The target is a bacterial sensory transduction regulator, or possibly one domain of it.

Target sequence: MTNPNSIENLILSIDQLLESLGISCFVERDALAVALAGTDAPSYEFGLFAFSLDGEAVLLGVRSAADVLGFDTAACPALAIAPFNLAQTQLLLNQINQHEIKAGSLAIDPTDARLTFIWTFPVTWQPDVDLAGMVLGTASAVDHYFCAIKDCMVHGITAADALAAHRARIEDSAETDRKVRRLLGEEDCETVFRRLLADTEI

Starting binder sequence: MSEKKKFFKLLGSVINVLEKSDDEERVSEMIEVIAQFAKRLGITAEEIAKNQKEHGNSEVLKRLLEKVKNS

Predicted complex (target, then binder):
């Protein structure tokens, strides 16, 4: 029996939606691969999958993954992660999953060392779930923590220091946003932009 | 060189604030000002688009890119 909400149909509808947004998609074996330009991650791969009980899908999952090591390290296989760096990455992931994320989880895929985000939900939430929004949201979550994970995995920074740097970057951006908003209320735009540019630290 | 880097570091925050503003006159003025500074610094629309990928659906960014291309 063909179910209009089957995994195949959901993948096709997400593919069509992403194509309409100008995002090229590649579908392979019930998975959707999408190359998105993230701020910090070079590209993302997405998957949609189901868990079945008695031949009936009961959970749907959305997965995004990004290469932390980069495509150029394809000649440096998954063994490129120093044991200290991997341990710190896992500690950082534990902190993020426990205290930062309210649904889903971040992980390192043991087979290829990619940073992954997985979120699952009951099939009964369909069709009330915005699947395209969830796919893009999982990519956004991966992108949000990408630099902190890379600090640990590639640069050997401790989990505590990587998280502190991540939080400092967020606060610095928020301070800048507040300063921009304040100055726009007080002065002409040319003066505001010139002043902000002069005050910006590299 | 360092002015370009400052421009790009600042740009994201300015776009964020402009997107949330309901003052269309100020938004249009600031877009024009940003485009003028980009031109003076030799920054192309392509460089801005690459730098601001996270704002890919932003109407403010689209308007800025058009102003830079047409300057």
């Amino acid at each position: 029996m063909t179910n209009p909400n089957s995994i195949e149909n959901l993948i096709l509808s997400i593919d069509q939606l992403l194509e309409s947004l100008g995002i090229s998609c590649f579908v392979e074996r019930d998975a959707l691969a999408v190359a998105l330009a993230g701020t910090d991650a070079p590209s993302y791969e997405f998957g949609l999958f189901a868990f079945s009980l008695d031949g009936e899908a009961v959970l749907l999952g959305v997965r995004s993954a990004a290469d932390v090591l980069g495509f150029d390290t394809a000649a440096c296989p998954a063994l490129a992660i120093a044991p200290f760096n991997l341990a710190q990455t896992q500690l950082l992931l534990n902190q993020i999953n426990q205290h930062e994320i309210k649904a889903g989880s971040l992980a390192i895929d043991p087979t290829d060392a990619r940073l992954t985000f997985i979120w699952t939900f009951p099939v009964t939430w369909q069709p009330d779930v915005d699947l395209a929004g969830m796919v893009l949201g999982t990519a956004s979550a991966v992108d949000h923590y990408f630099c902190a994970i890379k600090d640990c995995m590639v640069h050997g920074i401790t989990a505590a220091d990587a998280l502190a740097a991540h939080r400092a970057r967020i606060e610095d951006s928020a301070e800048t946003d507040r300063k921009v908003r304040r100055l726009l209320g007080e002065e002409d735009c040319e003066t505001v932009f010139r002043r902000l540019l002069a005050d910006t630290e590299i | 060189m360092s002015e370009k880097k400052k421009f790009f570091k600042l740009l994201g925050s300015v776009i964020n604030v402009l997107e949330k503003s309901d003052d269309e006159e100020r938004v249009s003025e600031m877009i024009e000002v940003i485009a003028q500074f980009a031109k003076r610094l030799g920054i192309t629309a392509e460089e801005i688009a690459k730098n601001q990928k996270e704002h890919g659906n932003s109407e403010v960014l689209k308007r800025l890119l058009e102003k830079v291309k047409n300057s």

Every structure and outcome here is computed, from comparisons of predicted interfaces, rather than measured.

The first mutant carries p.Val17Glu, and the modelled interface deteriorates sharply. Val17, on the binder's first helix, lies against the target's Asp177, Val180 and Arg181; with glutamate, no reliable pose emerges. A carboxylate could in principle pair with Arg181, but crowding it between a hydrophobic residue and another acid probably costs more. The starting design remains the reference.

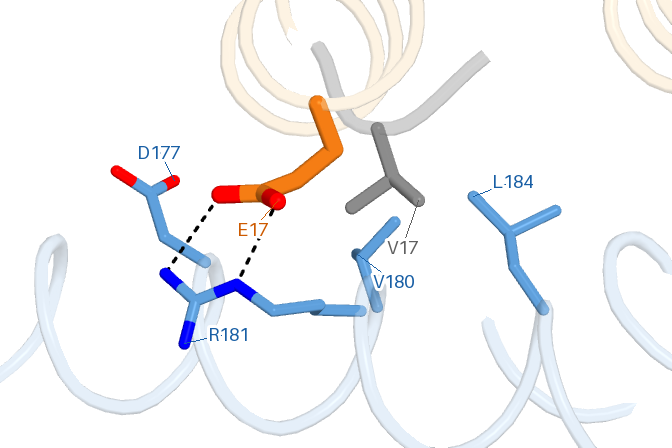
The p.Val17Glu swap beside the target's Asp177, Val180 and Arg181, with the old side chain gray, the new one orange and target residues blue. The close-ups each come from a single predicted structure, whose polar contacts are dashed; the text goes by what most predictions agree on, which may be fewer bonds.

With p.Ser13His and p.Gly56Ile together, the binder is predicted to bind more tightly. Ser13 touches the target's Thr176 and hydrogen-bonds to Asp177. Histidine keeps both interactions and also reaches the target's Ser173. In a binder loop, Gly56 has no steady partner, whereas isoleucine meets the target's hydrophobic Leu21 and Leu136. Either gain could be responsible, and both swaps enter the new reference.

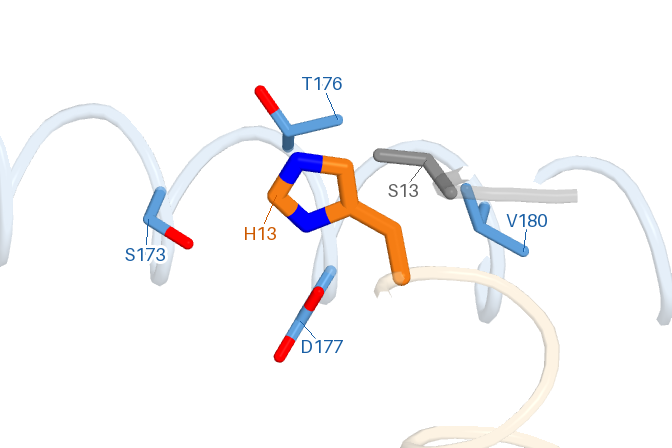
The p.Ser13His swap with the target's Ser173, Thr176 and Asp177.

Next comes p.His13Tyr, which is predicted to bind far more weakly. The histidine sits against the target's Ser173 and Thr176 while bonding to Asp177, but the tyrosine mutant cannot be placed with confidence. Tyrosine can also donate a hydrogen bond, yet its hydroxyl lies at the far end of a larger ring and may overshoot the aspartate. His13 stays.

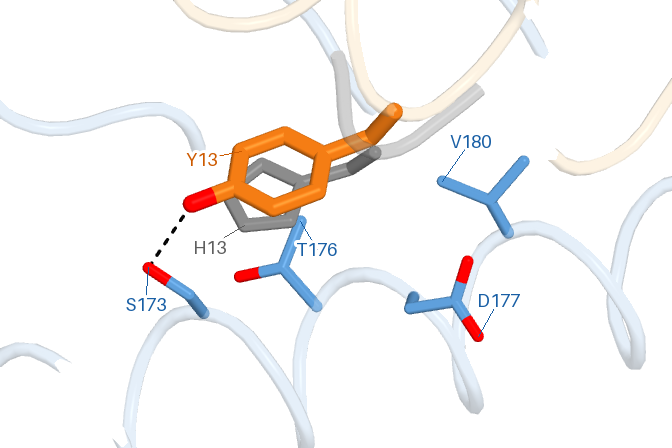
The p.His13Tyr swap with the target's Ser173, Thr176 and Asp177.

Pairing p.Lys9Val with p.Val17Lys makes the modelled interface much worse, and leaves the pose uncertain. The binder's Lys9 rests on the target's Thr200 and bonds to the backbone of Glu201, which a valine side chain cannot do. Lysine at binder position 17 would put a positive charge beside the target's Val180 and Arg181. The blame cannot be divided, though a charge at 17 has now accompanied two large setbacks.

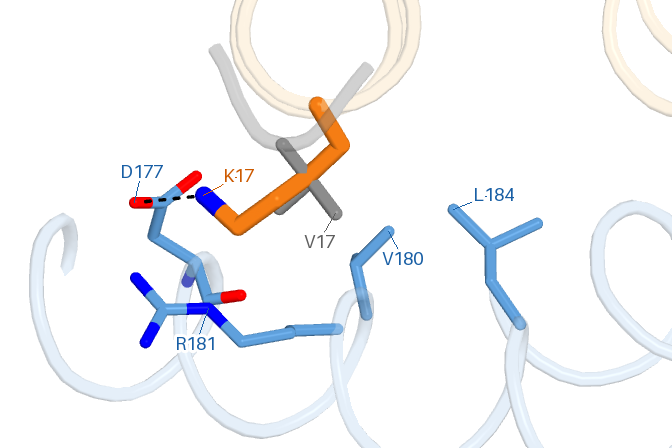
The p.Val17Lys swap with the target's Asp177, Val180 and Arg181.

The swap p.Asn57Asp leaves predicted binding essentially unchanged. Asn57, in a binder loop, only grazes the target's Asp130 and Gly133. Aspartate brings a like charge near Asp130, while the binder's Lys53 gains contact with the target's Asp143. Any repulsion seems mild or offset, and the reference stands.

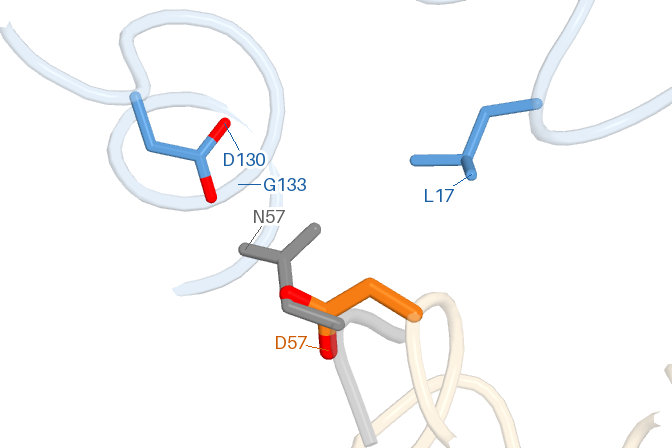
The p.Asn57Asp swap near the target's Asp130 and Gly133.

When p.Glu29Ser is combined with p.Phe37Leu, the modelled interface deteriorates severely. On the binder's second helix, Glu29 touches the target's Cys189, and Phe37 lies across Phe193, Arg194 and Leu197. The mutant has no dependable pose. Both replacements are smaller, and losing the broad aromatic face is a plausible cause, but neither swap is tested alone.

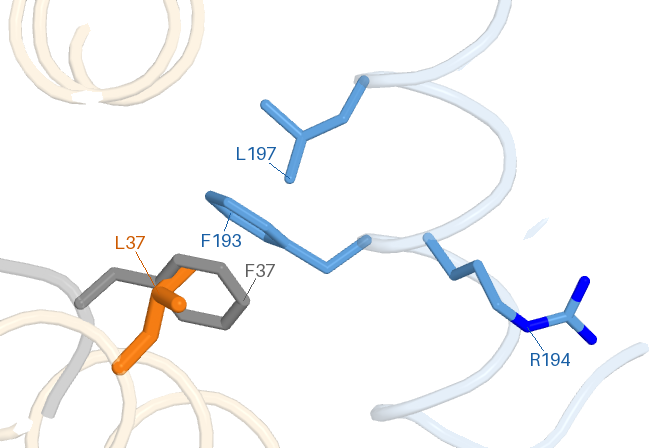
The p.Phe37Leu swap with the target's Phe193, Arg194 and Leu197.

A mutant bearing p.His13Asn and p.Glu29Ile is expected to bind much more weakly. The binder settles differently, and Asn13 keeps none of histidine's steady contacts, including the bond to the target's Asp177. Ile29 leaves the target's Cys189 for Thr176, Lys179, Val180, Leu183 and Leu184. These new contacts belong to a different arrangement, so they cannot be read as additions to the old interface. Neither swap is kept.

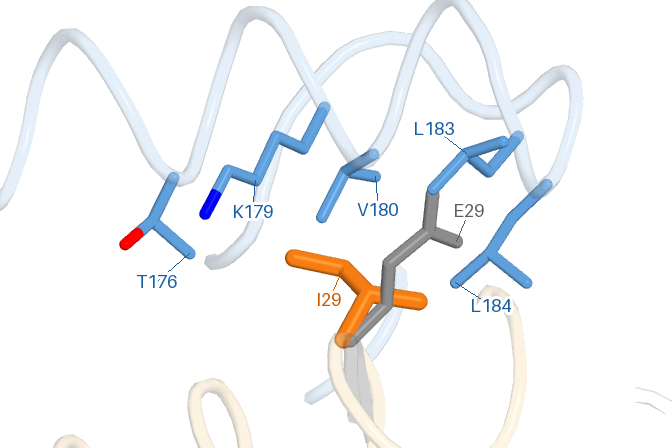
The p.Glu29Ile swap with the target's Thr176, Val180, Leu183 and Leu184, the old binder laid onto the new pose.

Introducing p.Lys9Met and p.Arg26Lys makes little difference to the modelled interface. Met9 gives up the bond to the backbone of the target's Glu201, but keeps Thr200 and adds Ile202. Lys26 preserves arginine's hydrogen bonds to the target backbone at Leu184 and Glu187, and lies against Leu184 and Cys189. Both basic side chains can donate to carbonyls exposed where a helix ends, which may explain the tolerance. The reference is retained.

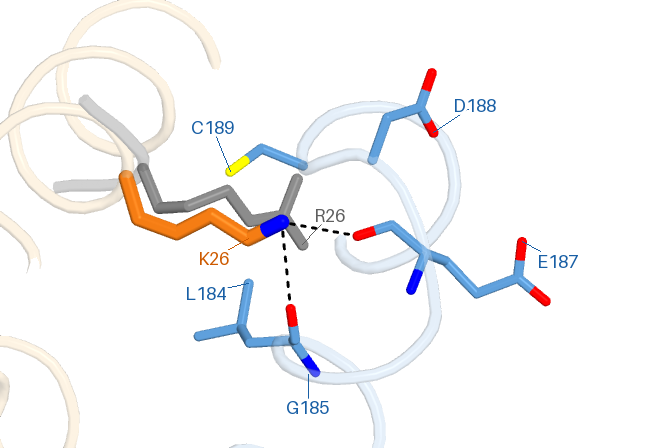
The p.Arg26Lys swap with the target's Leu184, Glu187 and Cys189.

With p.Ile34Leu and p.Ile56Asn, predicted binding holds level. Leu34 meets the target's Phe193 just as isoleucine does, while Asn56 only brushes the target's Leu21 and Leu136. Elsewhere, the binder's Lys6 and Leu10 gain contacts around the target's Leu197 and Thr200. Either those gains compensate or the packing of Ile56 matters little. Both isoleucines stay.

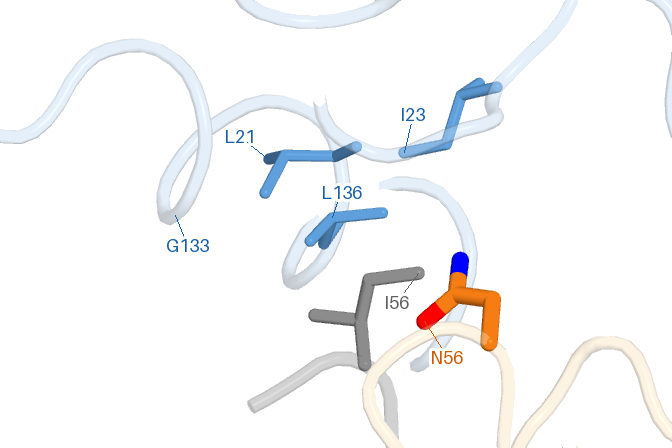
The p.Ile56Asn swap with the target's Leu21 and Leu136.

The pair p.Asn16Ser and p.Lys69Arg yields a modelled interface on a par with the reference, and is not adopted. The shorter Ser16 loses asparagine's hydrogen bond to the target's Asp177. On the binder's fourth helix, Arg69 bonds to the backbone of the target's Ser20, where lysine has no steady partner. The two effects may cancel, or both may be small.

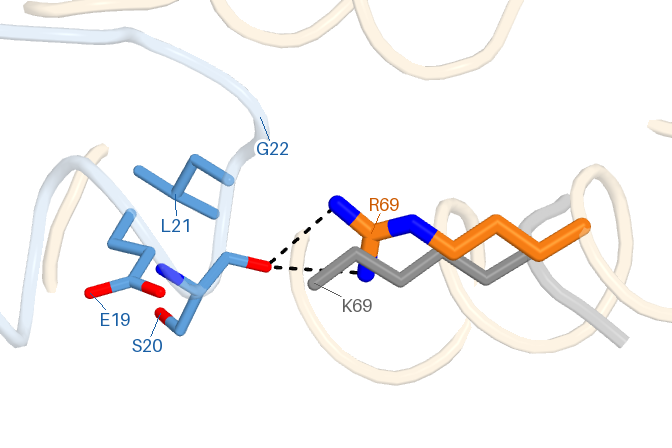
The p.Lys69Arg swap near the target's Ser20 and Leu21.

After p.Glu3Asp, predicted binding is much as before. Either acid at this position in the binder's first helix scarcely reaches the target's Leu197, so shortening the side chain presumably sacrifices little. Glu3 remains.

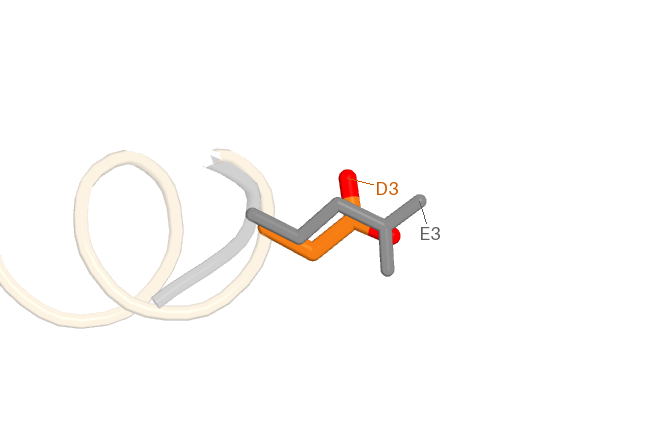
The p.Glu3Asp swap, with no target residue near enough to draw.

Combining p.Asn51Arg with p.Ile56Val has no appreciable effect on the modelled interface. Position 51, on the binder's third helix, makes no lasting contact before or after. Val56 loses isoleucine's hold on the target's Leu21 and Leu136, again suggesting that this packing is dispensable. The reference is unchanged.

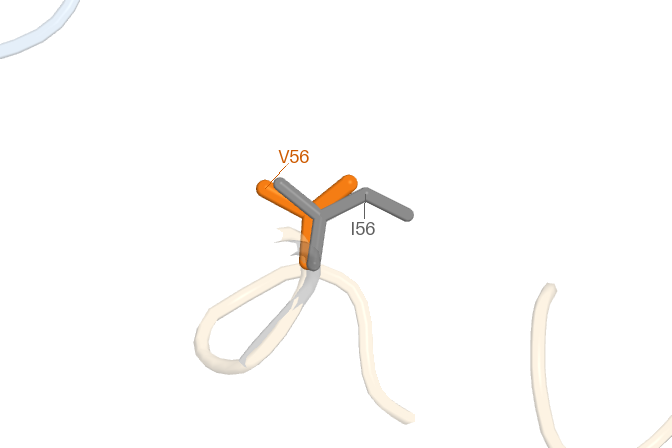
The p.Ile56Val swap, with the old binder laid onto the new pose and no target residue near enough to draw.

The p.Lys50Glu mutant is predicted to bind about as tightly as the reference. On the binder's third helix, lysine skims the target's Ala37, and glutamate settles against it. Alanine has no charge to favor either one, which may be why the reversal matters so little. Lys50 is kept.

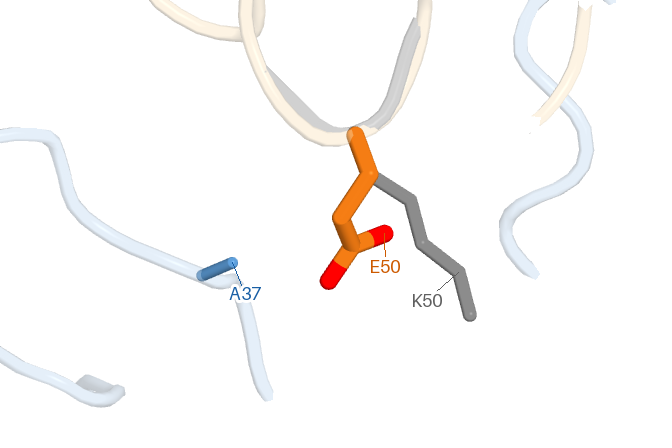
The p.Lys50Glu swap beside the target's Ala37, the old binder laid onto the new pose.

With p.Arg26Trp and p.Ile56Leu, the modelled interface deteriorates greatly. Trp26 leans on the target's Leu184 and Cys189 but loses arginine's backbone bonds to Leu184 and Glu187. Leu56 keeps the target's Leu21 and releases Leu136. Other contacts shift too, with the binder's Val17 trading the target's Asp177 for Leu184, and its Met30 losing the target's Val192. Since position 56 has tolerated other replacements, the lost hydrogen bonds are the likelier cause, though this is not isolated.

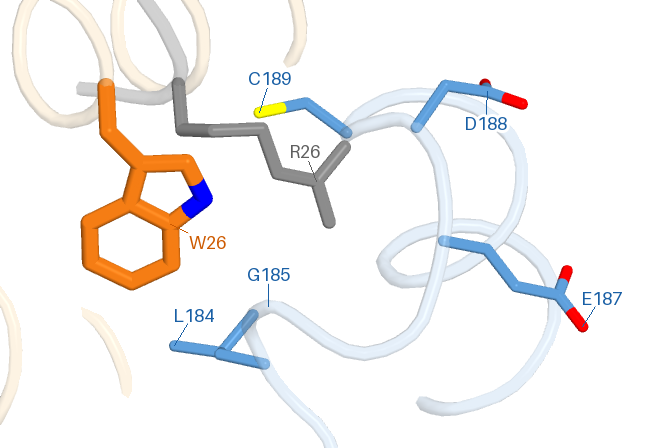
The p.Arg26Trp swap with the target's Leu184, Glu187 and Cys189.

For p.Phe7His together with p.Arg26Phe, predicted binding is far weaker, and no trustworthy pose is found. The binder's Phe7 rests on the target's Phe193, a contact that the more polar histidine may suit poorly. Phenylalanine at binder position 26 has no side-chain donor for the target backbone at Leu184 and Glu187. Either change could do the damage, and both are discarded.

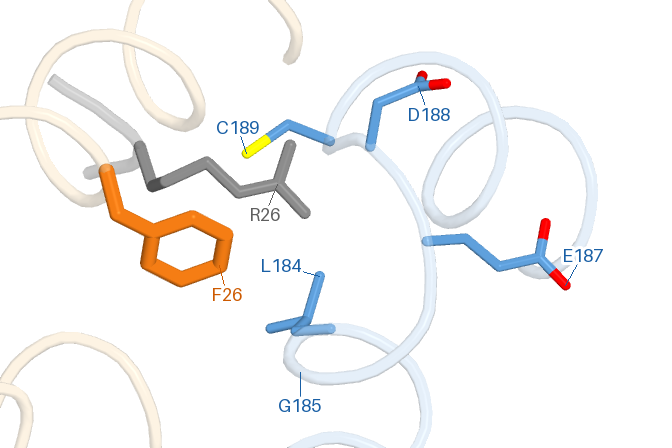
The p.Arg26Phe swap with the target's Leu184, Glu187 and Cys189.

The modelled interface improves with p.Arg40Glu and p.Lys53Phe. Binder position 40 has no steady target contact with either charge. In the binder's loop, Lys53 merely skirts the target from Leu36 to Thr39, whereas phenylalanine nestles against Leu36, Ala139 and Ser140. An aromatic ring on this largely nonpolar patch is the likelier source of the gain, although an indirect effect of Glu40 cannot be excluded. Both swaps join the reference.

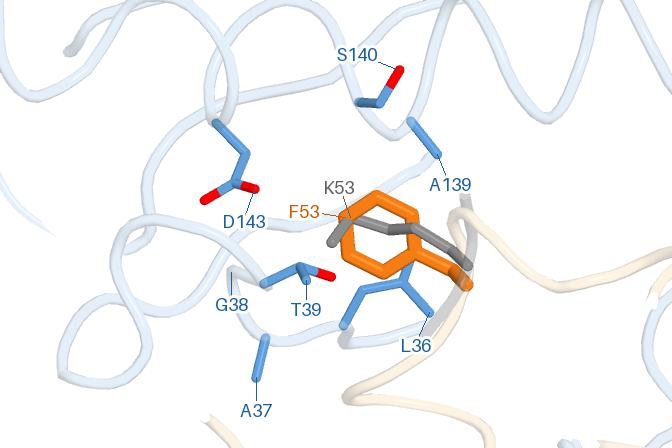
The p.Lys53Phe swap with the target's Leu36, Ala139 and Ser140.

Adding p.Met1Leu gives a binder predicted to bind more tightly than that reference. Neither residue at the binder's N-terminus touches the target steadily, and the binder's Asn16 loses its bond to the target's Asp177. The contacts do not explain the gain, but the swap is carried forward.

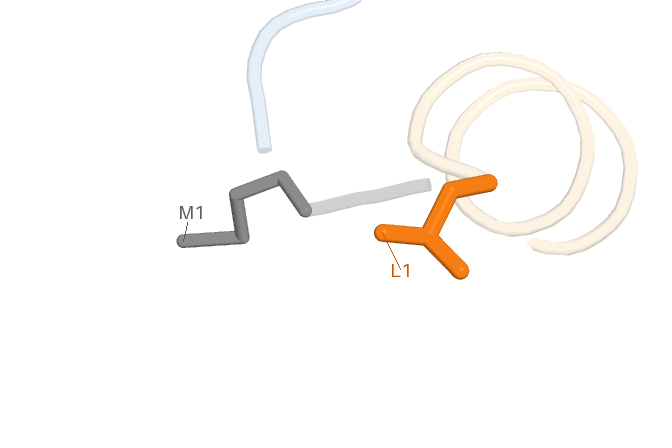
The p.Met1Leu swap, with the old binder laid onto the new pose and no target residue near enough to draw.

The best design overall combines p.Met1Leu, p.Ser13His, p.Arg40Glu, p.Lys53Phe and p.Gly56Ile. Its interface is modelled with confidence, and it is predicted to bind far more tightly than the starting design.

Final binder sequence: LSEKKKFFKLLGHVINVLEKSDDEERVSEMIEVIAQFAKELGITAEEIAKNQFEHINSEVLKRLLEKVKNS

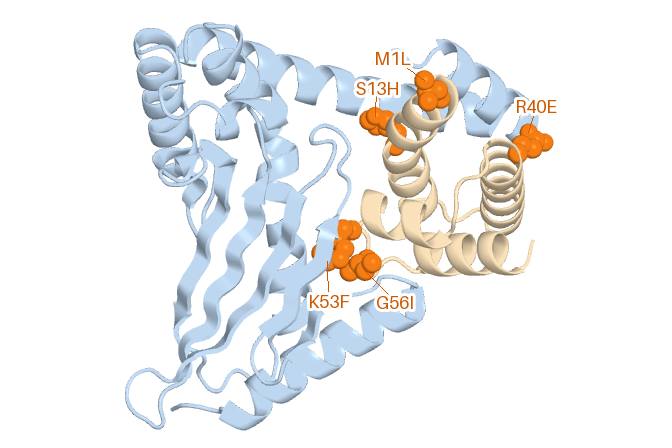
The final complex, with the target pale blue, the binder pale orange and side chains that differ from the start shown as orange spheres.

The predictions favor a binder that covers the target's helical surface around Val180, Leu184, Phe193 and Leu197 with hydrophobic side chains. The binder's Phe7, Leu10, Val14, Met30, Val33, Ile34 and Phe37 converge on the target's Phe193. Leucine is tolerated at binder position 34, while replacing either phenylalanine accompanies a large predicted loss, as does replacing Glu29, always alongside another swap.

Around this core, the models prefer a small nonpolar residue at binder position 17, histidine at 13 to bond with the target's Asp177, and arginine or lysine at 26 to bond with the target backbone at Leu184 and Glu187. They also appear to favor an aromatic side chain at binder position 53, which in the final design fills a second patch formed by the target's Leu18, Ile23, Leu36, Leu136 and Ala139. Neighboring binder position 56 is more forgiving. The changes to avoid, on these predictions, are glutamate at 17 and tyrosine at 13, and probably also lysine at 17 and aromatic rings at 26.